# Side-chain requirements of a minibinder against a DUF6194 protein

The target is a bacterial DUF6194 domain-containing protein, of which the sequence shown may represent a single domain. Its binding site brings together aromatic and other nonpolar side chains from strands and loops, accompanied by several lysines and an arginine.

Target sequence: MKPEDIIQYVLQSYEGTVLHPNWGELGIFYNPEEKLTKGVYILTIKLKDGPNDQASNLNSDGVYRLNVAIEKDTFVKKFGSIPKRPLAGQTIEMDVNFAATDEIIPHPVYGWMSWISVINPSEQTFEELKPLIDEGYHLAVTKYKKKKI

The starting design is a helical minibinder of 69 residues: QLEKDLKKVEEAAKKAKTPKDFSKVYDMIQAFLDKYPDAPDKVERALEKIPGVDDMLVSLAVDYFLDNN

Computed backbone of the complex, before any changes:
């Protein structure tokens, strides 16, 4: 799938979502009417390696990584545990190929916050991602209410 | 009181140089939000644009620590 197709799907499917570039990634946030400066992250699309995250070899043409927040319980069911927060510049300590394409993996840097990643998802893998994106949306809505107060 | 505790997090972030220093800063963010769950934007704003701080990580961590599930 192309990044543009993913962005269009999410913006059209989920109320109150906005697209912003942030810190070298494309971010989709829950921020209805843009009432907050930034809102709450639902997902990001990383198009290039960055200084703090080079785990997935993203500097090749047409390569990107979709990153999605999911519920902690769902993450544990998929991967067995929540990894410890890595030191700056390192990845989480899990036996995972962080450059694998079309696979749902823990996020190489933010997996300790129950974020997942997929490099260049196929349409089939994206269908598997839809219920996970739904989790990320509802998590963001809940967190947004705490920030609004 | 909140401002005093927030200043401690801010000062730790300003002094941080090593990856271990930043790990402690993120632990302090957790402790701050446990004590002041109504003030997530204050810690995020206080740490914004501090050299060596990963602003995206701070934003994600603030949101994550507000989720008690």
């Amino acid at each position: 799938m192309k990044p543009e197709d993913i962005i269009q799907y999410v913006l059209q499917s989920y109320e109150g979502t906005v697209l912003h570039p942030n810190w070298g990634e494309l971010g989709i946030f829950y921020n209805p009417e843009e009432k907050l400066t930034k809102g709450v992250y639902i997902l990001t699309i990383k198009l290039k390696d960055g200084p703090n995250d080079q785990a997935s070899n993203l500097n090749s043409d047409g390569v990107y990584r979709l990153n999605v927040a999911i519920e902690k319980d769902t993450f544990v069911k998929k991967f067995g545990s929540i990894p410890k927060r890595p030191l700056a510049g390192q990845t989480i300590e899990m036996d995972v190929n962080f450059a694998a394409t079309d696979e749902i993996i823990p996020h190489p840097v933010y997996g300790w916050m129950s974020w997942i990643s997929v490099i260049n998802p196929s349409e089939q893998t994206f269908e598997e991602l839809k219920p996970l994106i739904d989790e990320g949306y509802h998590l963001a809505v809940t967190k947004y209410k705490k920030k609004k107060i | 009181q909140l401002e005093k505790d927030l200043k401690k997090v801010e000062e730790a972030a300003k002094k941080a140089k090593t990856p271990k220093d930043f790990s402690k800063v993120y632990d302090m963010i957790q402790a701050f939000l446990d004590k002041y769950p109504d003030a997530p934007d204050k810690v995020e704003r206080a740490l914004e644009k501090i050299p060596g701080v990963d602003d995206m990580l701070v934003s994600l961590a603030v949101d994550y620590f507000l989720d008690n599930n």

Its fourth helix lies against target Y41, Y110, W112, M113 and W115, while its second and third helices reach target R85 and K147, respectively. All structures and binding effects described here are computed, and none has been measured. Each candidate is compared with the parent sequence, meaning the best design up to that point.

## 1. E to F at position 48 and D to V at position 55

This variant's predicted affinity for the target increases greatly. Binder E48 has no stable partner, whereas F48 rests against target T37 and K38. Binder position 55 leaves target W23 for N22, K38 and Y41. The binder also shifts, bringing its F22 onto target P51 and N52 while its E44 loses a salt bridge to target K38. Nonpolar side chains plausibly suit the lysine's hydrocarbon stem and the tyrosine ring, although neither mutation can be credited alone. Both are carried forward.

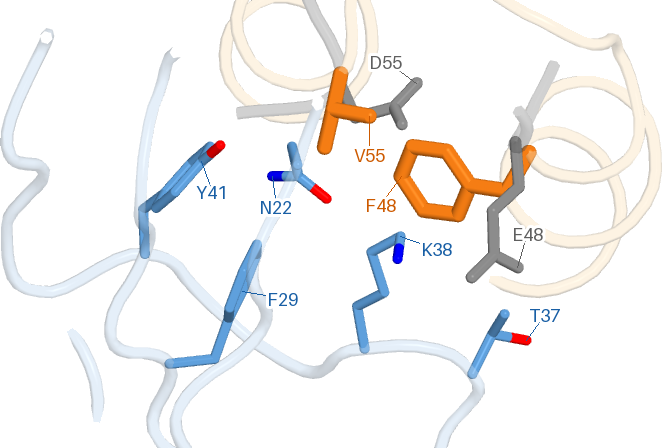
E to F at position 48 and D to V at position 55 near target N22, T37, K38 and Y41, with the old binder overlaid on the new pose (old side chains gray, new ones orange, target residues blue). The close-ups each come from a single predicted structure, whose polar contacts are dashed; some don't hold up in repeat predictions, and the text doesn't count them.

## 2. N to Y at position 69

Introducing this tyrosine decreases the binder's predicted affinity. Neither side chain makes a lasting contact with the target from this terminal position, so the contacts do not explain the loss. The parent sequence keeps N69.

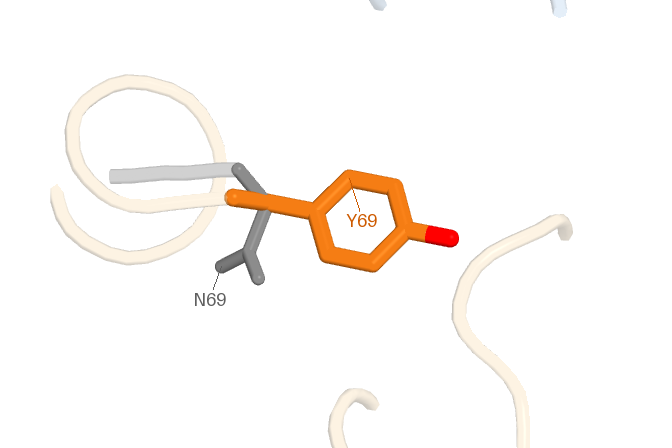
N to Y at position 69, with no target residue near enough to be drawn.

## 3. M to W at position 56

This mutation is predicted to weaken the interaction severely. Binder M56 lies among target Y41, T44, Y110 and W115. Tryptophan retains only Y41 and T44, and neighboring binder V55 loses touch with target Y41. A flexible methionine probably fits between these residues in a way that a broad, rigid ring cannot. M56 is retained.

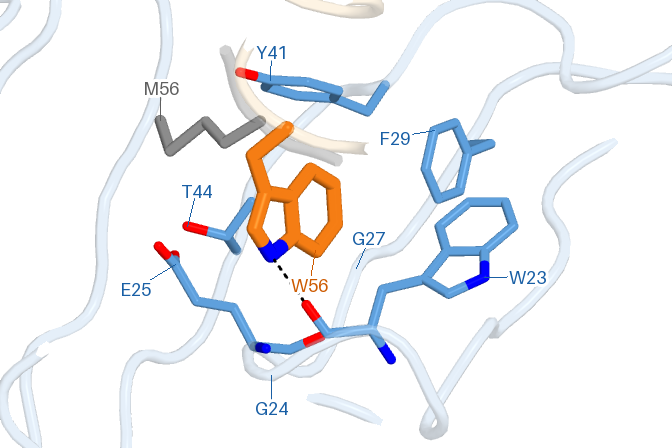
M to W at position 56, with target W23, E25, F29, Y41 and T44.

## 4. V to A at position 62

The modelled interaction suffers greatly with alanine here. Binder V62 only grazes target K147, yet shortening it removes that contact and repositions the binder. Binder V55 gains target W23, while binder P19 loses target G89 and binder F22 loses target P51 and N52. The valine may therefore help to position the helices despite contributing little directly. It stays in the parent sequence.

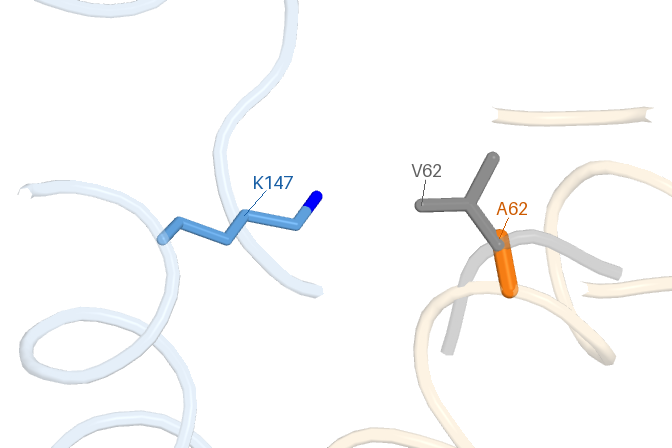
V to A at position 62, beside target K147.

## 5. Y to F at position 26

In silico, this candidate's affinity improves over the parent sequence. Both rings, projecting from the second helix, meet target R85, W112 and M113, so a change of partners does not explain the gain. One possibility is that the tyrosine hydroxyl is costly to bury in these largely nonpolar surroundings. F26 is carried forward.

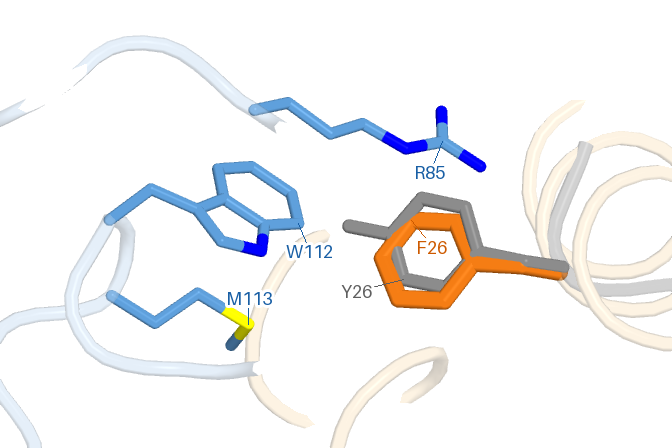
Y to F at position 26, with target R85, W112 and M113.

## 6. D to V at position 41

The valine variant's computed affinity increases. Binder D41, in the third helix, touches target L36 and hydrogen-bonds to T37. Valine gives up that bonding and lies against target L36 and K147. Elsewhere, binder L60 gains target Y41 and binder D63 forms a salt bridge with target K143. Nonpolar contact here seems worth more than the hydrogen bonding of a carboxylate, which must shed water to bind. V41 joins the parent sequence.

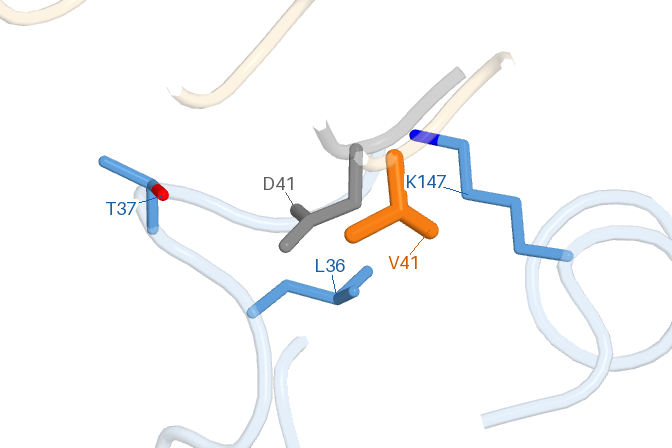
D to V at position 41, with target L36, T37 and K147.

## 7. Q to G at position 1 and L to V at position 57

Introducing this pair increases predicted affinity. Binder position 1 has no regular target partner in either form. At position 57, leucine brushes target Y110, and valine lightly touches both Y110 and N52. The contacts just gained by binder L60 and D63 disappear. These changes offer no clear explanation, and the mutations' effects cannot be separated. Both are carried forward.

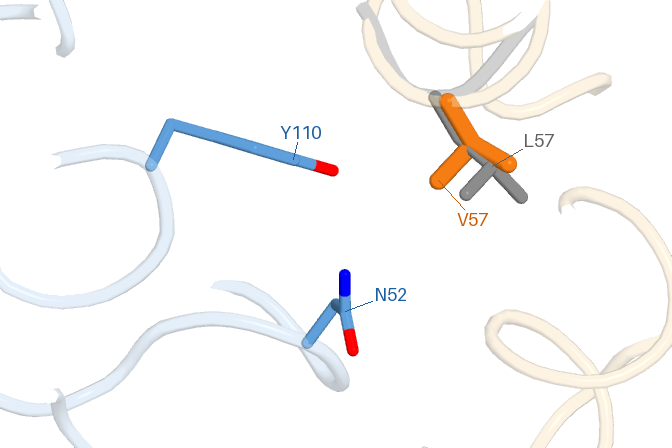
L to V at position 57, with target N52 and Y110.

## 8. D to Q at position 54 and D to L at position 63

Together, these mutations are expected to weaken the interaction sharply. In the parent sequence, binder D54 skims target N52 from a loop, and binder D63 lies against target K143. The candidate cannot be placed reliably on the target, so its contacts are unknown. Removing negative charge may reduce attraction to this lysine-rich site, but neither mutation is isolated. Neither is kept.

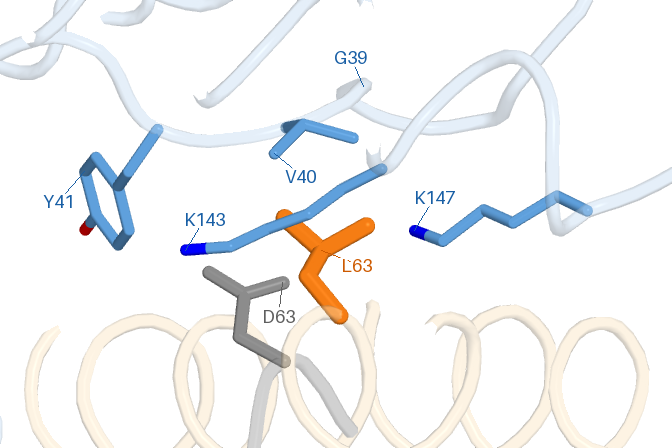
D to L at position 63, overlaid on the parent's pose near target V40, Y41, K143 and K147.

## 9. L to F at position 60

The predicted interaction is essentially unaffected. Phenylalanine preserves the leucine's contacts with target Y110, M113 and W115 and adds Y41, while binder M56 exchanges target W115 for E25. This hydrophobic patch appears to accept a larger side chain, with gains and losses roughly cancelling. The parent sequence keeps L60.

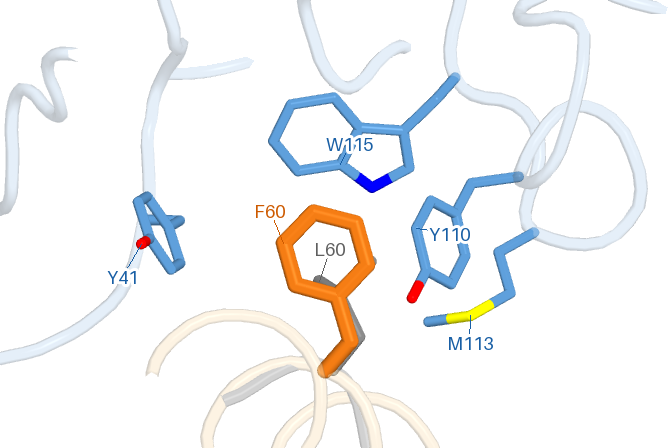
L to F at position 60, with target Y41, Y110, M113 and W115.

## 10. V to W at position 41 and S to K at position 59

In silico, affinity falls far below that of the parent sequence. Binder W41 keeps the valine's partners, reaches target V40, Y144 and I149, and hydrogen-bonds to the backbone of target K147. Binder K59 keeps the serine's contact with target Y41 and adds F29 and a hydrogen bond to the G39 backbone.

However, binder E44 loses its salt bridge to target K147, and binder V55 and M56 lose target Y41 and W115, respectively. The added bulk may displace contacts more valuable than those it creates, though either mutation could be responsible. Both are set aside.

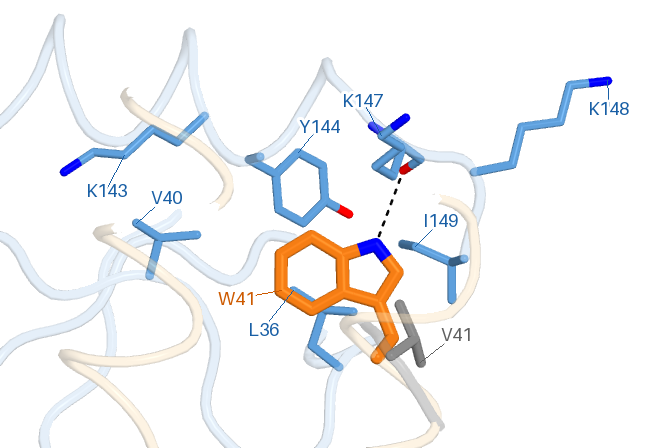
V to W at position 41, with target L36, V40, Y144, K147 and I149.

## 11. S to F at position 59

This variant's predicted affinity decreases steeply. Binder S59 touches target Y41, and phenylalanine extends to F29 and K38 as well. Meanwhile, binder V55 loses target N22 and Y41, and binder M56 loses target T44. As the lysine-containing candidate also suggests, a large residue here probably crowds the preceding helical turn away from its partners. S59 is retained.

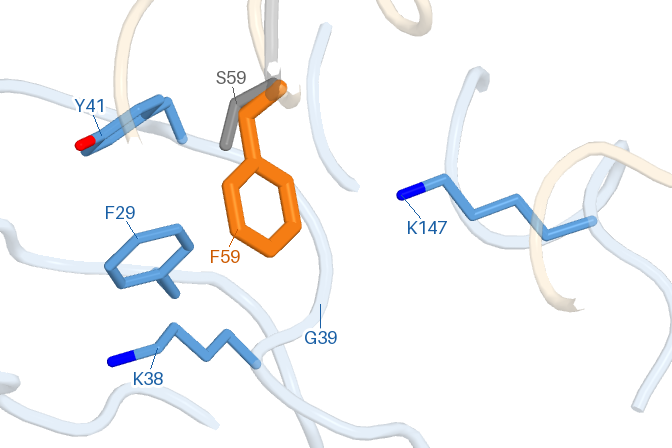
S to F at position 59, with target F29, K38 and Y41.

## 12. V to N at position 57 and Y to I at position 64

Introducing these mutations greatly decreases computed affinity. Binder N57 replaces the valine's glancing contacts with a hydrogen bond to target Y110, and binder I64 meets target W112 and M113 as the tyrosine does. The binder moves, separating its F22 from target N52 and its M56 from target T44. The cost could come from burying a polar amide, losing an aromatic face, or both. The parent sequence is unchanged.

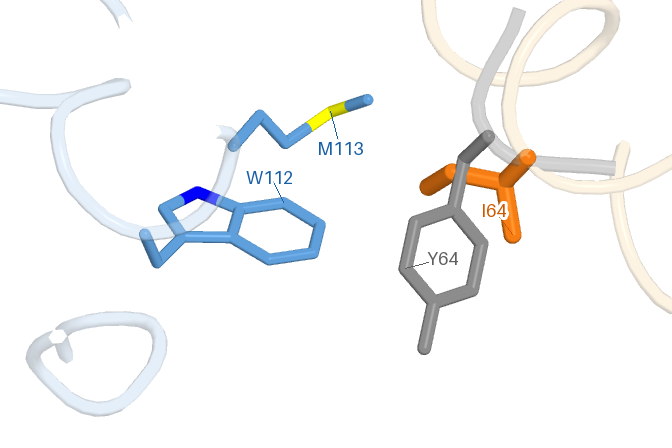
Y to I at position 64, with target W112 and M113.

## 13. L to P at position 60 and N to Q at position 68

This pair is predicted to weaken the interaction drastically. Binder L60 normally sits against target Y110, M113 and W115, whereas binder N68 has no consistent partner. No dependable bound arrangement emerges for the candidate. Proline is the likelier cause, since it removes a hydrophobic anchor and interrupts helical hydrogen bonding, but it is not tested alone. Neither mutation is adopted.

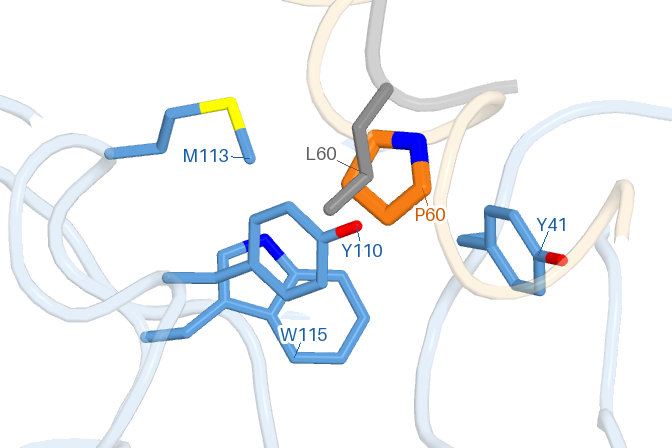
L to P at position 60, with target Y41, Y110, M113 and W115.

## 14. D to P at position 63

The modelled interaction suffers heavily. Binder D63 contacts target K143, but with proline in its place the binder's position on the target becomes uncertain. Proline probably distorts the fourth helix, which presents binder L60 and Y64 on either side of this position. D63 is retained.

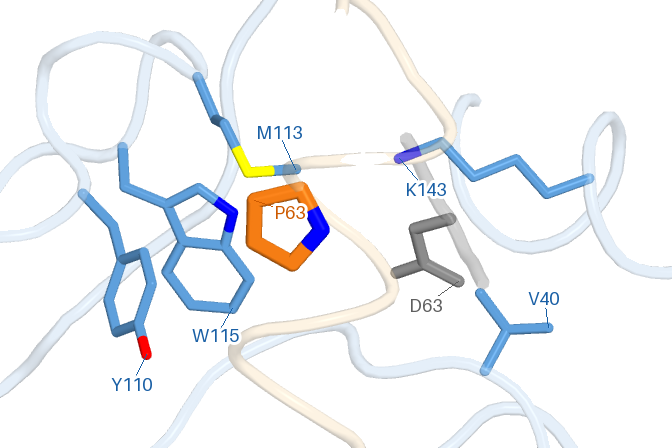
D to P at position 63, overlaid on the parent's pose near target V40, M113, W115 and K143.

## 15. M to Y at position 56 and D to R at position 63

Computed affinity declines sharply relative to the parent sequence. The complex is too uncertain to show what replaces the aromatic contacts of binder M56 or the contact of binder D63 with target K143. Tyrosine may fit poorly, as tryptophan appears to at position 56, and arginine may repel nearby target lysines. Their contributions are unresolved, and both are discarded.

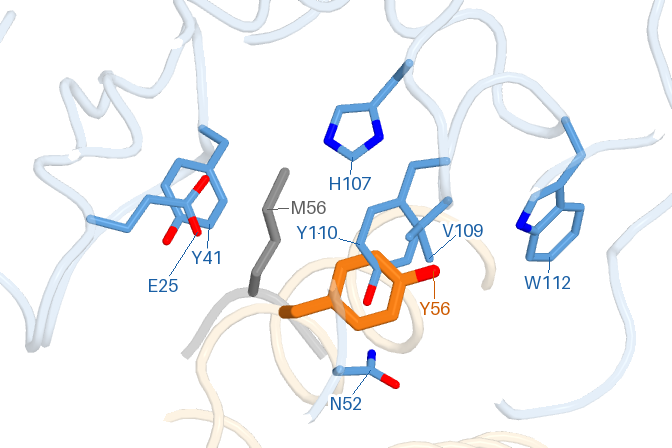
M to Y at position 56, overlaid on the parent's pose near target E25, Y41, H107 and Y110.

## 16. F to V at position 22 and Y to I at position 64

This variant's expected affinity decreases greatly. Binder F22 spans target P51 and N52, whereas valine reaches only N52. Binder I64 still meets target W112 and M113, but binder M56 loses target T44. Small branched side chains may cover these surfaces less well than rings. Both candidates containing I64 fare badly, though each carries another mutation that could account for the loss. F22 and Y64 stay.

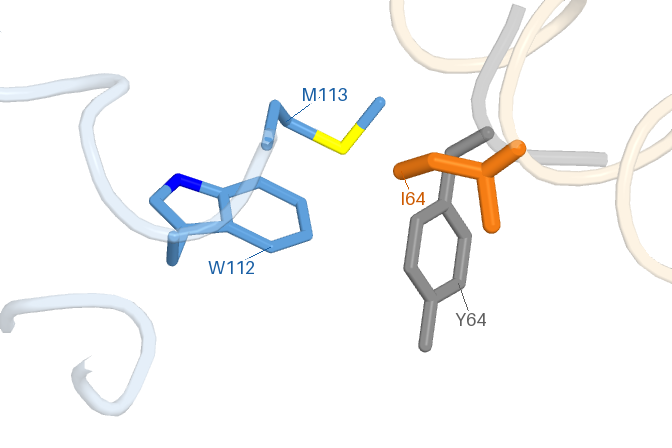
Y to I at position 64, beside target W112 and M113.

## 17. D to W at position 63

Introducing tryptophan here leaves predicted affinity about the same. It keeps the aspartate's contact with target K143 and adds A69, M113 and W115, while binder D67 gains a salt bridge to target K72. In exchange, binder S23 loses its backbone hydrogen bond to target R85, and binder V55 and M56 lose target Y41 and W115, respectively. Negative charge at position 63 thus seems dispensable when other contacts compensate. The parent sequence keeps D63.

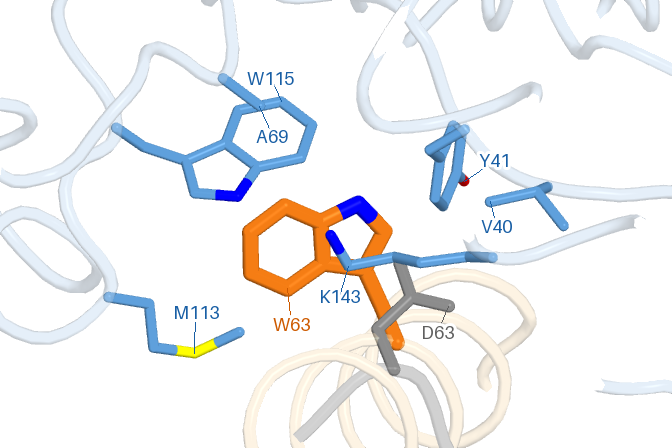
D to W at position 63, with target A69, M113, W115 and K143.

## The resulting design and the target's preferences

The best design is candidate 7, whose predicted binding is far better than that of the starting design and whose interface is modelled with confidence. It differs from the start by carrying G1, F26, V41, F48, V55 and V57.

Final sequence: GLEKDLKKVEEAAKKAKTPKDFSKVFDMIQAFLDKYPDAPVKVERALFKIPGVDVMVVSLAVDYFLDNN

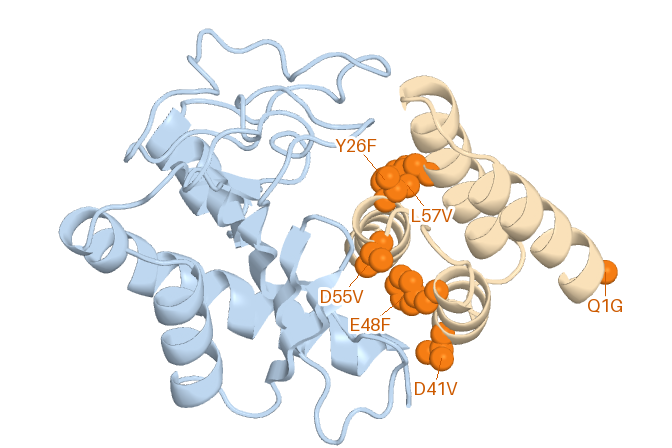
The final complex, with the target pale blue, the binder pale orange and side chains that differ from the start shown as orange spheres.

The predictions favor an intact fourth helix presenting hydrophobic side chains to target Y41, Y110, W112, M113 and W115. On the binder, this means flexible methionine at position 56, leucine or phenylalanine at 60, a small residue such as serine at 59 and a supporting valine at 62. Aromatic rings at binder positions 22 and 64 also appear useful, although that evidence comes from paired mutations.

Around this center, the predictions favor phenylalanine at binder position 26, against target R85, W112 and M113, and valine at binder position 41, against target L36 and K147. Binder F48 and V55 are favored as a pair around target K38. Binder D27, E44 and D67 supply modelled salt bridges to target R85, K147 and K143, respectively, though none is tested by mutation.

The predictions disfavor large rings at binder position 56, bulk at 59 and proline within the fourth helix. Larger side chains that reach more of the target bring no predicted benefit when they dislodge binder V55 or M56 from their partners.